# A nanobody interface on an M10 metallopeptidase C-terminal domain protein

A tryptophan on a β-strand is the landmark of this site, which also takes in adjoining strands and loops bearing charged, polar and nonpolar side chains. The target is an M10 family metallopeptidase C-terminal domain-containing protein from unclassified Arsenophonus, and the sequence may represent one domain of it. The binder is a nanobody (VHH), numbered sequentially along its chain. All structures and binding outcomes described here come from computation, not measurement.

Target sequence: MRTGPVERNIFVYLSFEDSKSSAPDRIMDFQTGEDKIDLSCLNKILYDNYSGQHILNFVNDFDRKPGEMKIIYDPVSHWSRLLINTNNDDISDFAIDIYGYVNKFTDFILNQ

Starting nanobody: EVQLVESGGGLVQAGGSLRLSCVASGITIKYNILAWYRQPPGNERDWVATIVGDFTQYADSVKGRFTVSRDNAKNTLYLQMNSLEPEDTATYYCWDLENQIWGQGTLVTVSS

Predicted structure:
Amino acid sequence: MRTGPVERNIFVYLSFEDSKSSAPDRIMDFQTGEDKIDLSCLNKILYDNYSGQHILNFVNDFDRKPGEMKIIYDPVSHWSRLLINTNNDDISDFAIDIYGYVNKFTDFILNQ
Amino acid sequence: EVQLVESGGGLVQAGGSLRLSCVASGITIKYNILAWYRQPPGNERDWVATIVGDFTQYADSVKGRFTVSRDNAKNTLYLQMNSLEPEDTATYYCWDLENQIWGQGTLVTVSS
């Protein structure tokens, strides 16, 4: 629980190795609408790796396209998991575990 | 294919102990957000406990009596239930956040 003035944190990911799905990073107190998850460096890496053909984008289901993202939230436990597919399969290679709801429209930084 | 199979339920006297198991296949439980839920007879499914990496959470009604843990070598989630009360009578389910799947459940009956 945060006390005093609201702190706005930006959680920055610089490489897909920073939070592999085999060992996800854990954010313990995410403030919806205040905190941000900065994936802009990852988006740049993806763009460069696929010659501008793929960027990060939210989907409902993975369809074997690099850059597909899903966020899943359990309102009972308050845990979210962000999943990113970085290659041409249906298996995410990057994941972040977040305590809190993350609004996919407002809480991400995808471009610099 | 992802499957979760619960076992270890049964009839136990109030004040007793019981350990439930949830064996997973198609996922590696070490890295997943996993939970126990329970459904008392004639009632809705209630959250019991969640495990995220080495972090655990419990519903207020079970704190100090129940312990969630995992054995990565056996790909098995456990719920240790101590000081059981008749109110703990329910079908117990394990649940995986990422795949949003349930096991089939195991019945626990606590007699007074």

Each variant is built on the best design so far and compared with it. The mutated residues always belong to the binder.

## The strand face and its rim

The first variant changes isoleucine 33 to tyrosine, tryptophan 95 to phenylalanine and leucine 97 to phenylalanine. Binder Ile33 lies against target Trp79, Arg81 and Asp97, while in CDR3, Trp95 meets target Asp74 and Leu97 meets target Ile72 and Asp74. Predicted affinity is much lower. No reliable complex emerges, so the new contacts are unknown, although rings at 33 and 97 might crowd the strands.

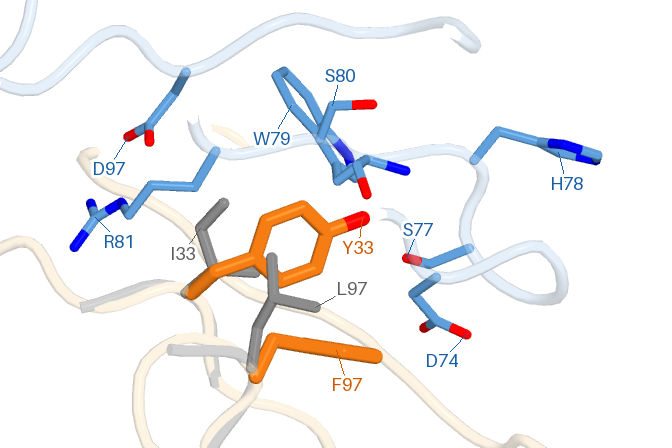
Isoleucine 33 to tyrosine and leucine 97 to phenylalanine, laid onto the earlier design's pose near target Asp74, Trp79 and Arg81, with old side chains gray, new ones orange and target residues blue. Here and below, any dashes link polar atoms that lie close in one sampled model; the text follows the consensus of the predictions, so the two can differ.

Phenylalanine 55 to alanine is paired with leucine 97 to glycine. The CDR2 phenylalanine rests on target Met28 and Trp79, and the leucine covers target Ile72 and Asp74. This variant ranks far worse. Its placement on the target is uncertain, plausibly because both mutations strip away nonpolar surface.

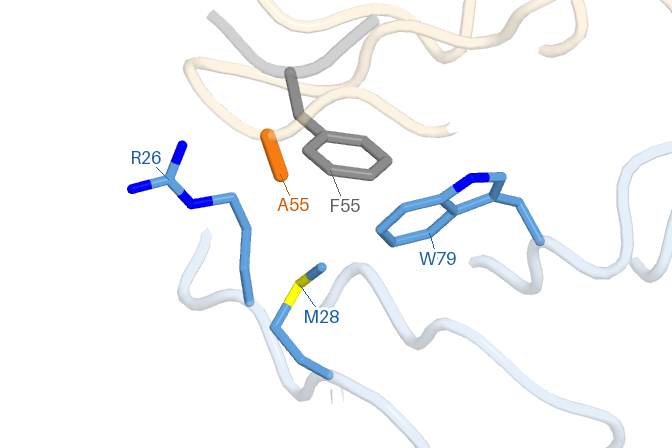
Phenylalanine 55 to alanine, with target Arg26, Met28 and Trp79.

Aspartate 54 to tyrosine and glutamate 98 to glutamine replace the binder's salt-bridge partners for target Arg26 and Arg81, respectively. The glutamate also lies against target Leu83. The pair is predicted to impair binding. The model gives no dependable arrangement, but neutralizing both acids probably weakens attraction to the arginines.

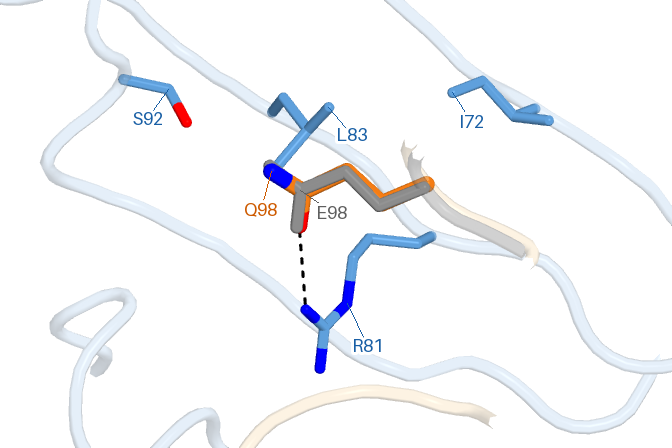
Glutamate 98 to glutamine, with target Ile72, Arg81 and Leu83.

Next come isoleucine 33 to methionine, beside target Trp79, Arg81 and Asp97, and threonine 50 to glutamate, where the threonine contacts target Ser77. These mutations are expected to reduce affinity sharply. The binding geometry is unresolved. A flexible methionine may fit less snugly, or the added charge may be hard to accommodate.

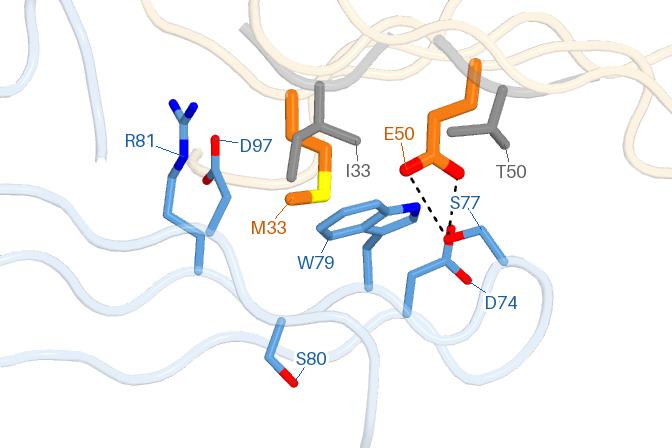
Isoleucine 33 to methionine and threonine 50 to glutamate, with target Ser77, Trp79, Arg81 and Asp97.

Glycine 53 to glutamate alters a residue that only grazes target Arg26, and leucine 97 to arginine alters the contact with target Ile72 and Asp74. The result ranks far lower, and the starting design remains the best so far. Although each new charge could in principle find an opposite one nearby, no trustworthy complex is obtained.

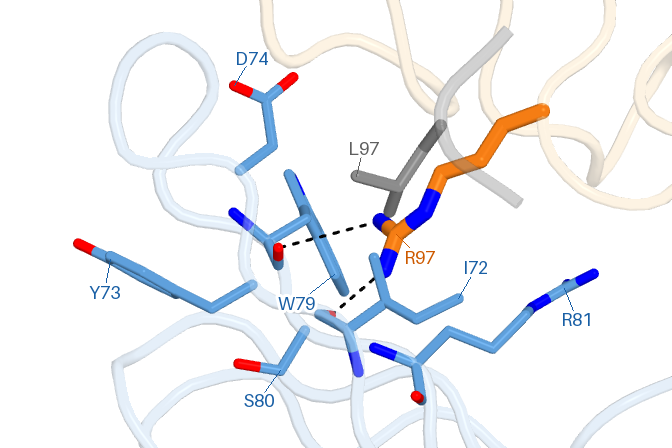
Leucine 97 to arginine, with target Ile72, Asp74, Trp79 and Arg81.

## CDR1 and the contacts around target Trp79

Tyrosine 31 to glycine is combined with phenylalanine 55 to leucine. The tyrosine leans on target Ser22 and forms a backbone hydrogen bond to target Arg81, while the phenylalanine covers target Met28 and Trp79. Predicted affinity is higher, and both mutations carry forward. Binder Gly31 keeps the backbone bond, Leu55 keeps the old contacts and adds target Arg26, and Leu97 now reaches target Trp79. Neither ring appears essential, though the gain cannot be assigned to one mutation.

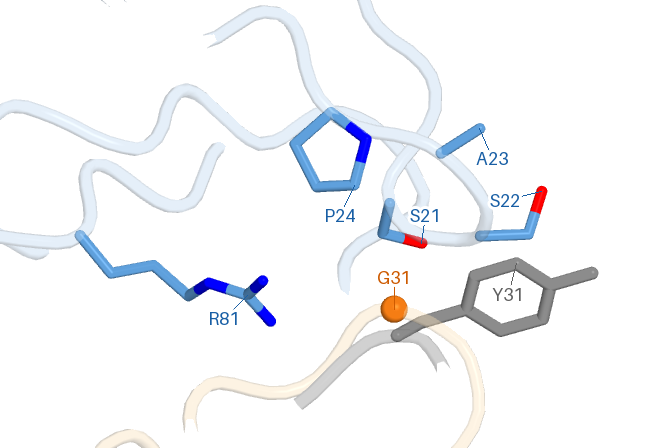
Tyrosine 31 to glycine, with target Ser21, Ser22, Pro24 and Arg81.

The following variant carries valine 52 to leucine and tryptophan 95 to leucine. Binder Val52 sits among target Arg26, Trp79 and Asp97, its backbone hydrogen-bonded to the arginine, and Trp95 adjoins target Asp74. It ranks much worse. With no credible geometry to inspect, crowding at 52 and loss of the aromatic ring at 95 both remain possible causes.

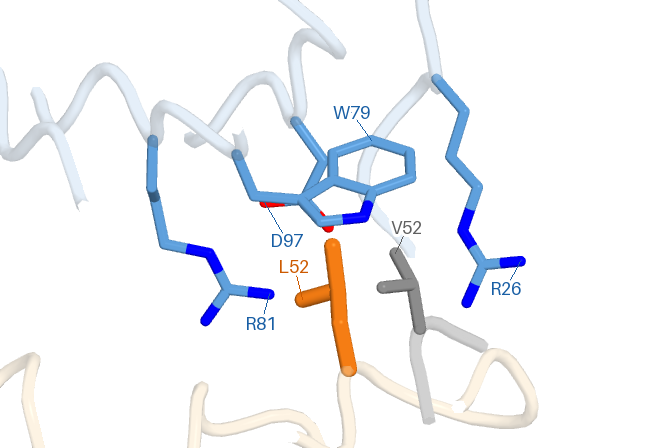
Valine 52 to leucine, with target Arg26, Trp79, Arg81 and Asp97.

Isoleucine 33 to alanine shortens a side chain now touching target Trp79 and Asp97. Alongside it, glutamate 98 to asparagine replaces the residue that pairs with target Arg81 and contacts target Leu83. Together they are predicted to impair binding severely. The complex cannot be placed reliably, perhaps because central packing and a charge pair disappear at once.

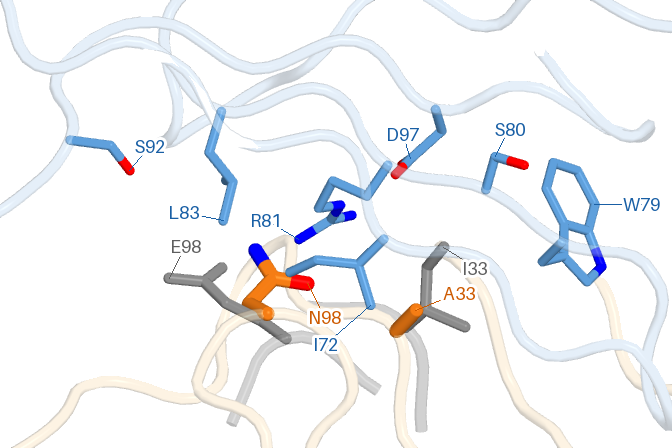
Isoleucine 33 to alanine and glutamate 98 to asparagine, with target Trp79, Arg81, Leu83 and Asp97.

Three CDR1 mutations come together: lysine 30 to glutamate, glycine 31 to asparagine and asparagine 32 to serine. The lysine skims target Ser21 and Ser22, while the glycine backbone and the asparagine each hydrogen-bond to target Arg81. The set is expected to enhance affinity and enters the best design so far. Binder Asn31 retains the backbone bond, contacts target Ser22 and hydrogen-bonds to the backbone of target Ser21. Binder Glu30 has no persistent partner, Ser32 only brushes target Arg81, and Val52 stops packing against target Arg26. The new contacts at 31 may outweigh these losses, but that mutation is not tested alone.

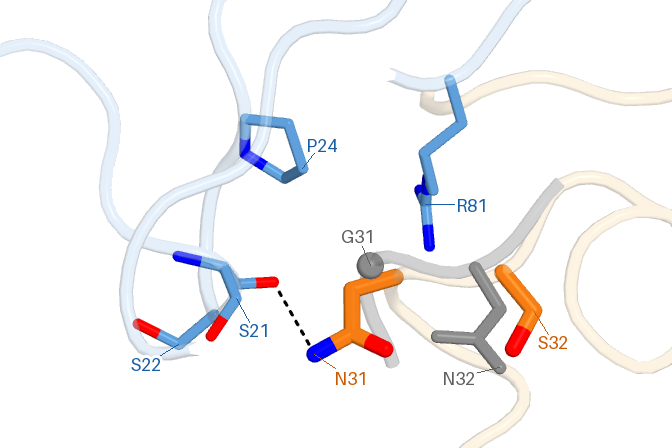
Glycine 31 to asparagine and asparagine 32 to serine, with target Ser21, Ser22, Pro24 and Arg81.

## The target Met28 patch and the strands

Glycine 53 to asparagine, at the fringe of target Arg26, accompanies leucine 55 to serine, where the leucine rests on target Met28 and Trp79. Predicted affinity is far lower. Binder Asn53 lies against the arginine, but Ser55 makes no lasting contact. Binder Thr50 and Gln57 engage target Ser77, while Tyr37 loses target Asp74 and Val76 and the Val52 backbone bond to target Arg26 breaks. Uncovering the nonpolar patch may contribute to this shift.

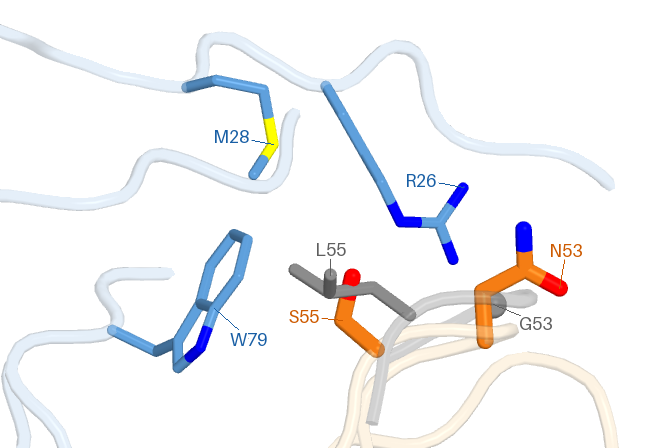
Leucine 55 to serine and glycine 53 to asparagine, with target Arg26, Met28 and Trp79.

Isoleucine 33 to tryptophan and tryptophan 95 to leucine replace, respectively, the contact with target Trp79, Arg81 and Asp97 and the contact with target Asp74. The variant ranks much lower. No well-defined complex results, and either excess bulk at 33 or the missing ring at 95 could be responsible.

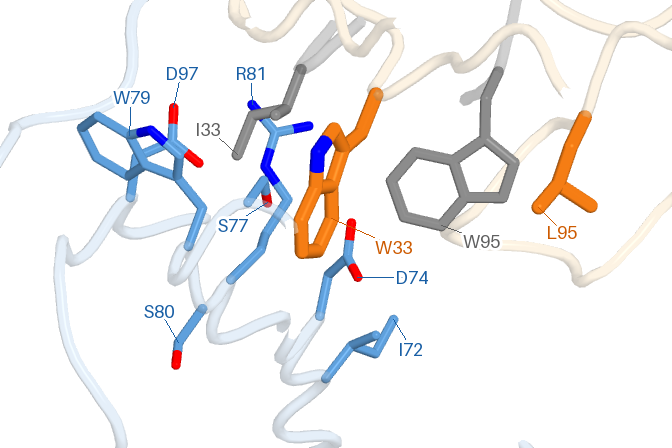
Isoleucine 33 to tryptophan and tryptophan 95 to leucine, with target Asp74, Trp79, Arg81 and Asp97.

Leucine 55 to valine and leucine 97 to isoleucine both introduce branching next to the backbone. The first leucine touches target Met28 and Trp79, and the second target Ile72, Asp74 and Trp79. A large reduction in affinity is expected. Binder Val55 meets only target Arg26, and Ile97 keeps target Ile72 and Asp74, so neither reaches the tryptophan. The Val52 backbone bond and the contact of binder Gln100 with target Ile72 also disappear. Shape and reach seem to matter here as well as hydrophobicity.

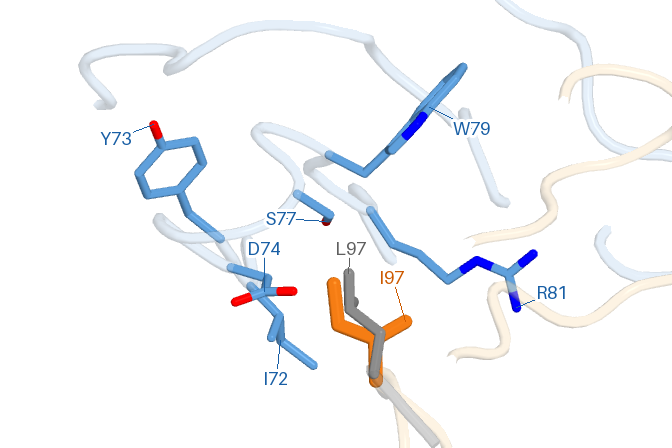
Leucine 97 to isoleucine, with target Ile72, Asp74 and Trp79.

## The target Ser21 to Arg26 loop and the strand face

Asparagine 31 to valine is tested with tryptophan 95 to tyrosine. The asparagine hydrogen-bonds to the backbone of target Ser21, touches target Ser22 and binds target Arg81 through its own backbone. The tryptophan lies against target Asp74. This variant ranks better and becomes the best design so far. Binder Val31 gives up the Ser21 bond, keeps the other contacts and adds target Pro24, whereas Tyr95 scarcely meets target Asp74. Valine against the nonpolar proline ring is a plausible benefit, though the tyrosine may also contribute.

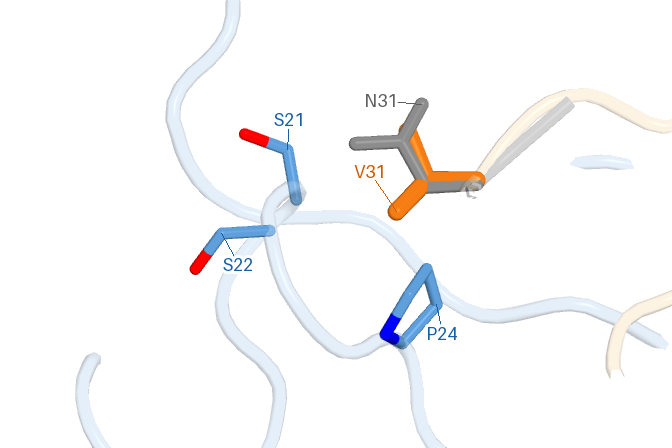
Asparagine 31 to valine, with target Ser21, Ser22 and Pro24.

Glycine 53 to glutamine and aspartate 54 to tryptophan both lie by target Arg26, which the glycine grazes and the aspartate holds in a salt bridge. They are predicted to impair binding greatly. Binder Gln53 hydrogen-bonds to target Arg26, Asp97 and the Pro24 backbone, and Trp54 rests against the arginine. However, the salt bridge and the Val52 backbone bond are gone, as is the packing of binder Tyr37 against target Val76 and of binder Gln57 against target Trp79. The added hydrogen bonds apparently do not compensate.

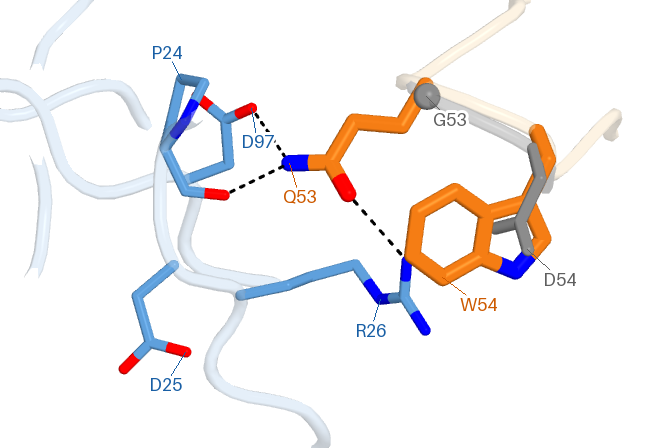
Glycine 53 to glutamine and aspartate 54 to tryptophan, with target Pro24, Arg26 and Asp97.

Valine 31 to aspartate replaces the contact with target Ser22 and Pro24, and leucine 55 to tyrosine the contact with target Met28 and Trp79. Predicted affinity falls a long way. Binder Asp31 loses the proline but keeps the serine and the backbone bond to target Arg81, and Tyr55 retains both partners. Binder Gln57 trades packing against target Trp79 for a backbone bond at target Ser77. These modest changes do not readily explain so large a drop.

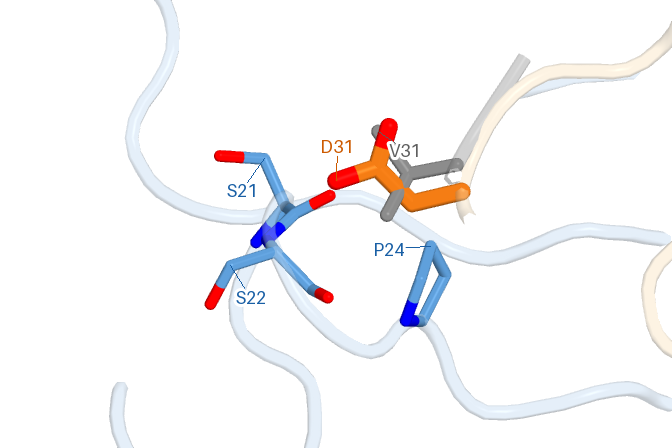
Valine 31 to aspartate, with target Ser21, Ser22 and Pro24.

Another variant joins isoleucine 33 to tryptophan, glutamine 57 to isoleucine and glutamate 98 to valine. The isoleucine contacts target Trp79, Arg81 and Asp97, the glutamine hydrogen-bonds to and lies against target Trp79, and the glutamate pairs with target Arg81 beside Leu83. It ranks far worse. Binder Trp33 spreads further, onto target Asp74 and Ser80, Ile57 shifts to target Val76 and Ser77, and Val98 makes only faint contact. Binder Tyr37 loses target Asp74 and Val76, and Val52 loses its backbone bond. The larger ring may displace the binder, compounding the loss of polar anchors.

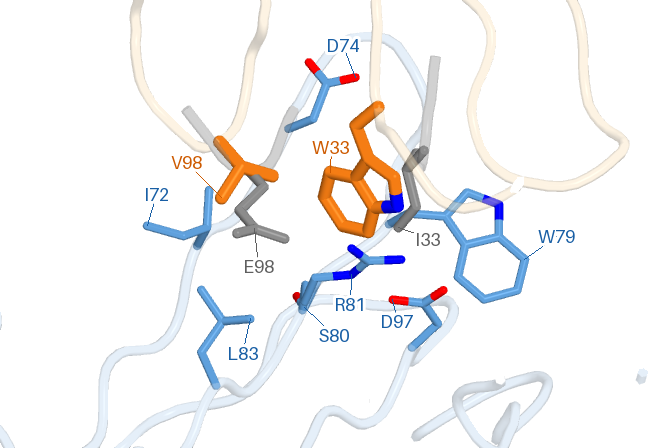
Isoleucine 33 to tryptophan and glutamate 98 to valine, with target Asp74, Trp79, Arg81 and Leu83.

Threonine 50 to valine, tyrosine 95 to leucine and leucine 97 to tyrosine are introduced together. The threonine lightly touches target Ser77 and Trp79, the tyrosine skims target Asp74, and the leucine spans target Ile72, Asp74 and Trp79. The combination is expected to reduce affinity substantially. Its structure is too uncertain to read, though a ring at 97 or leucine at 95 also features in earlier low-ranking variants.

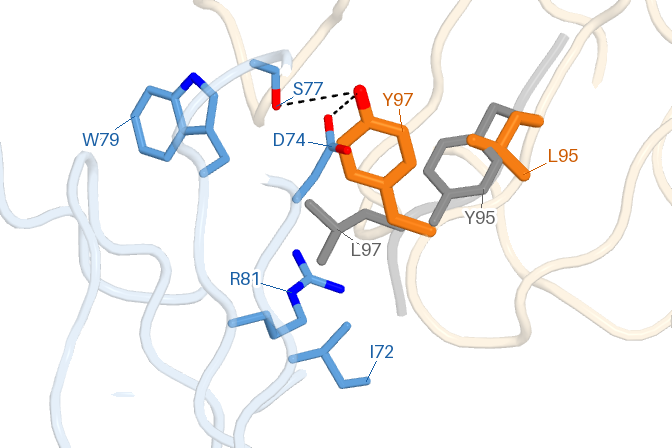
Leucine 97 to tyrosine and tyrosine 95 to leucine, with target Ile72, Asp74 and Trp79.

## The complete interface

The best design overall is the variant that introduces binder Val31 and Tyr95, and it inherits Glu30, Ser32 and Leu55. It ranks far higher than the starting nanobody, and its interface is modelled with confidence.

Final nanobody: EVQLVESGGGLVQAGGSLRLSCVASGITIEVSILAWYRQPPGNERDWVATIVGDLTQYADSVKGRFTVSRDNAKNTLYLQMNSLEPEDTATYYCYDLENQIWGQGTLVTVSS

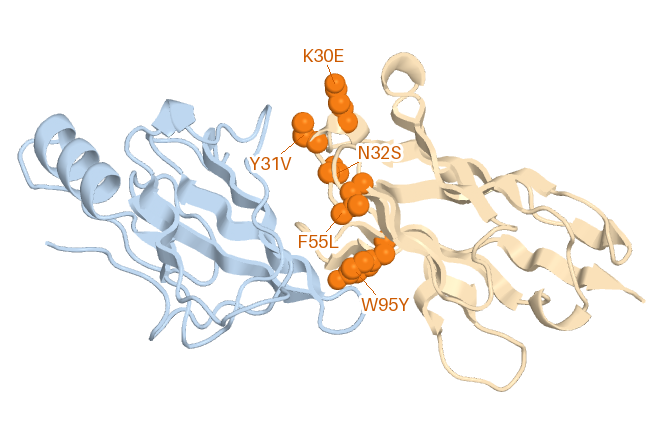
The whole final complex, with the target pale blue, the binder pale orange and side chains that differ from the start as orange spheres.

The predictions favor surrounding target Trp79 with medium-sized aliphatic side chains: binder Ile33, Val52, Leu55 and Leu97. The leucines also reach target Met28 and Ile72, respectively. Binder Val31 suits target Ser22 and Pro24, and framework Trp47 covers target Val76.

Polar anchors frame this center. Binder Asp54 and Glu98 pair with target Arg26 and Arg81, which also bond to the binder backbone at 52 and 31. Binder Gln57 hydrogen-bonds to target Trp79, and Tyr37 to target Asp74.

Since every variant combines mutations, advice on single positions is inferred. The predictions favor keeping both acids, glycine at 53 and an aromatic residue at 95. They weigh against resizing binder residue 33, shortening 55, or replacing the leucine at 97, even with its isomer. New contacts appear to be a poor trade when they cost the anchors on the target's arginines.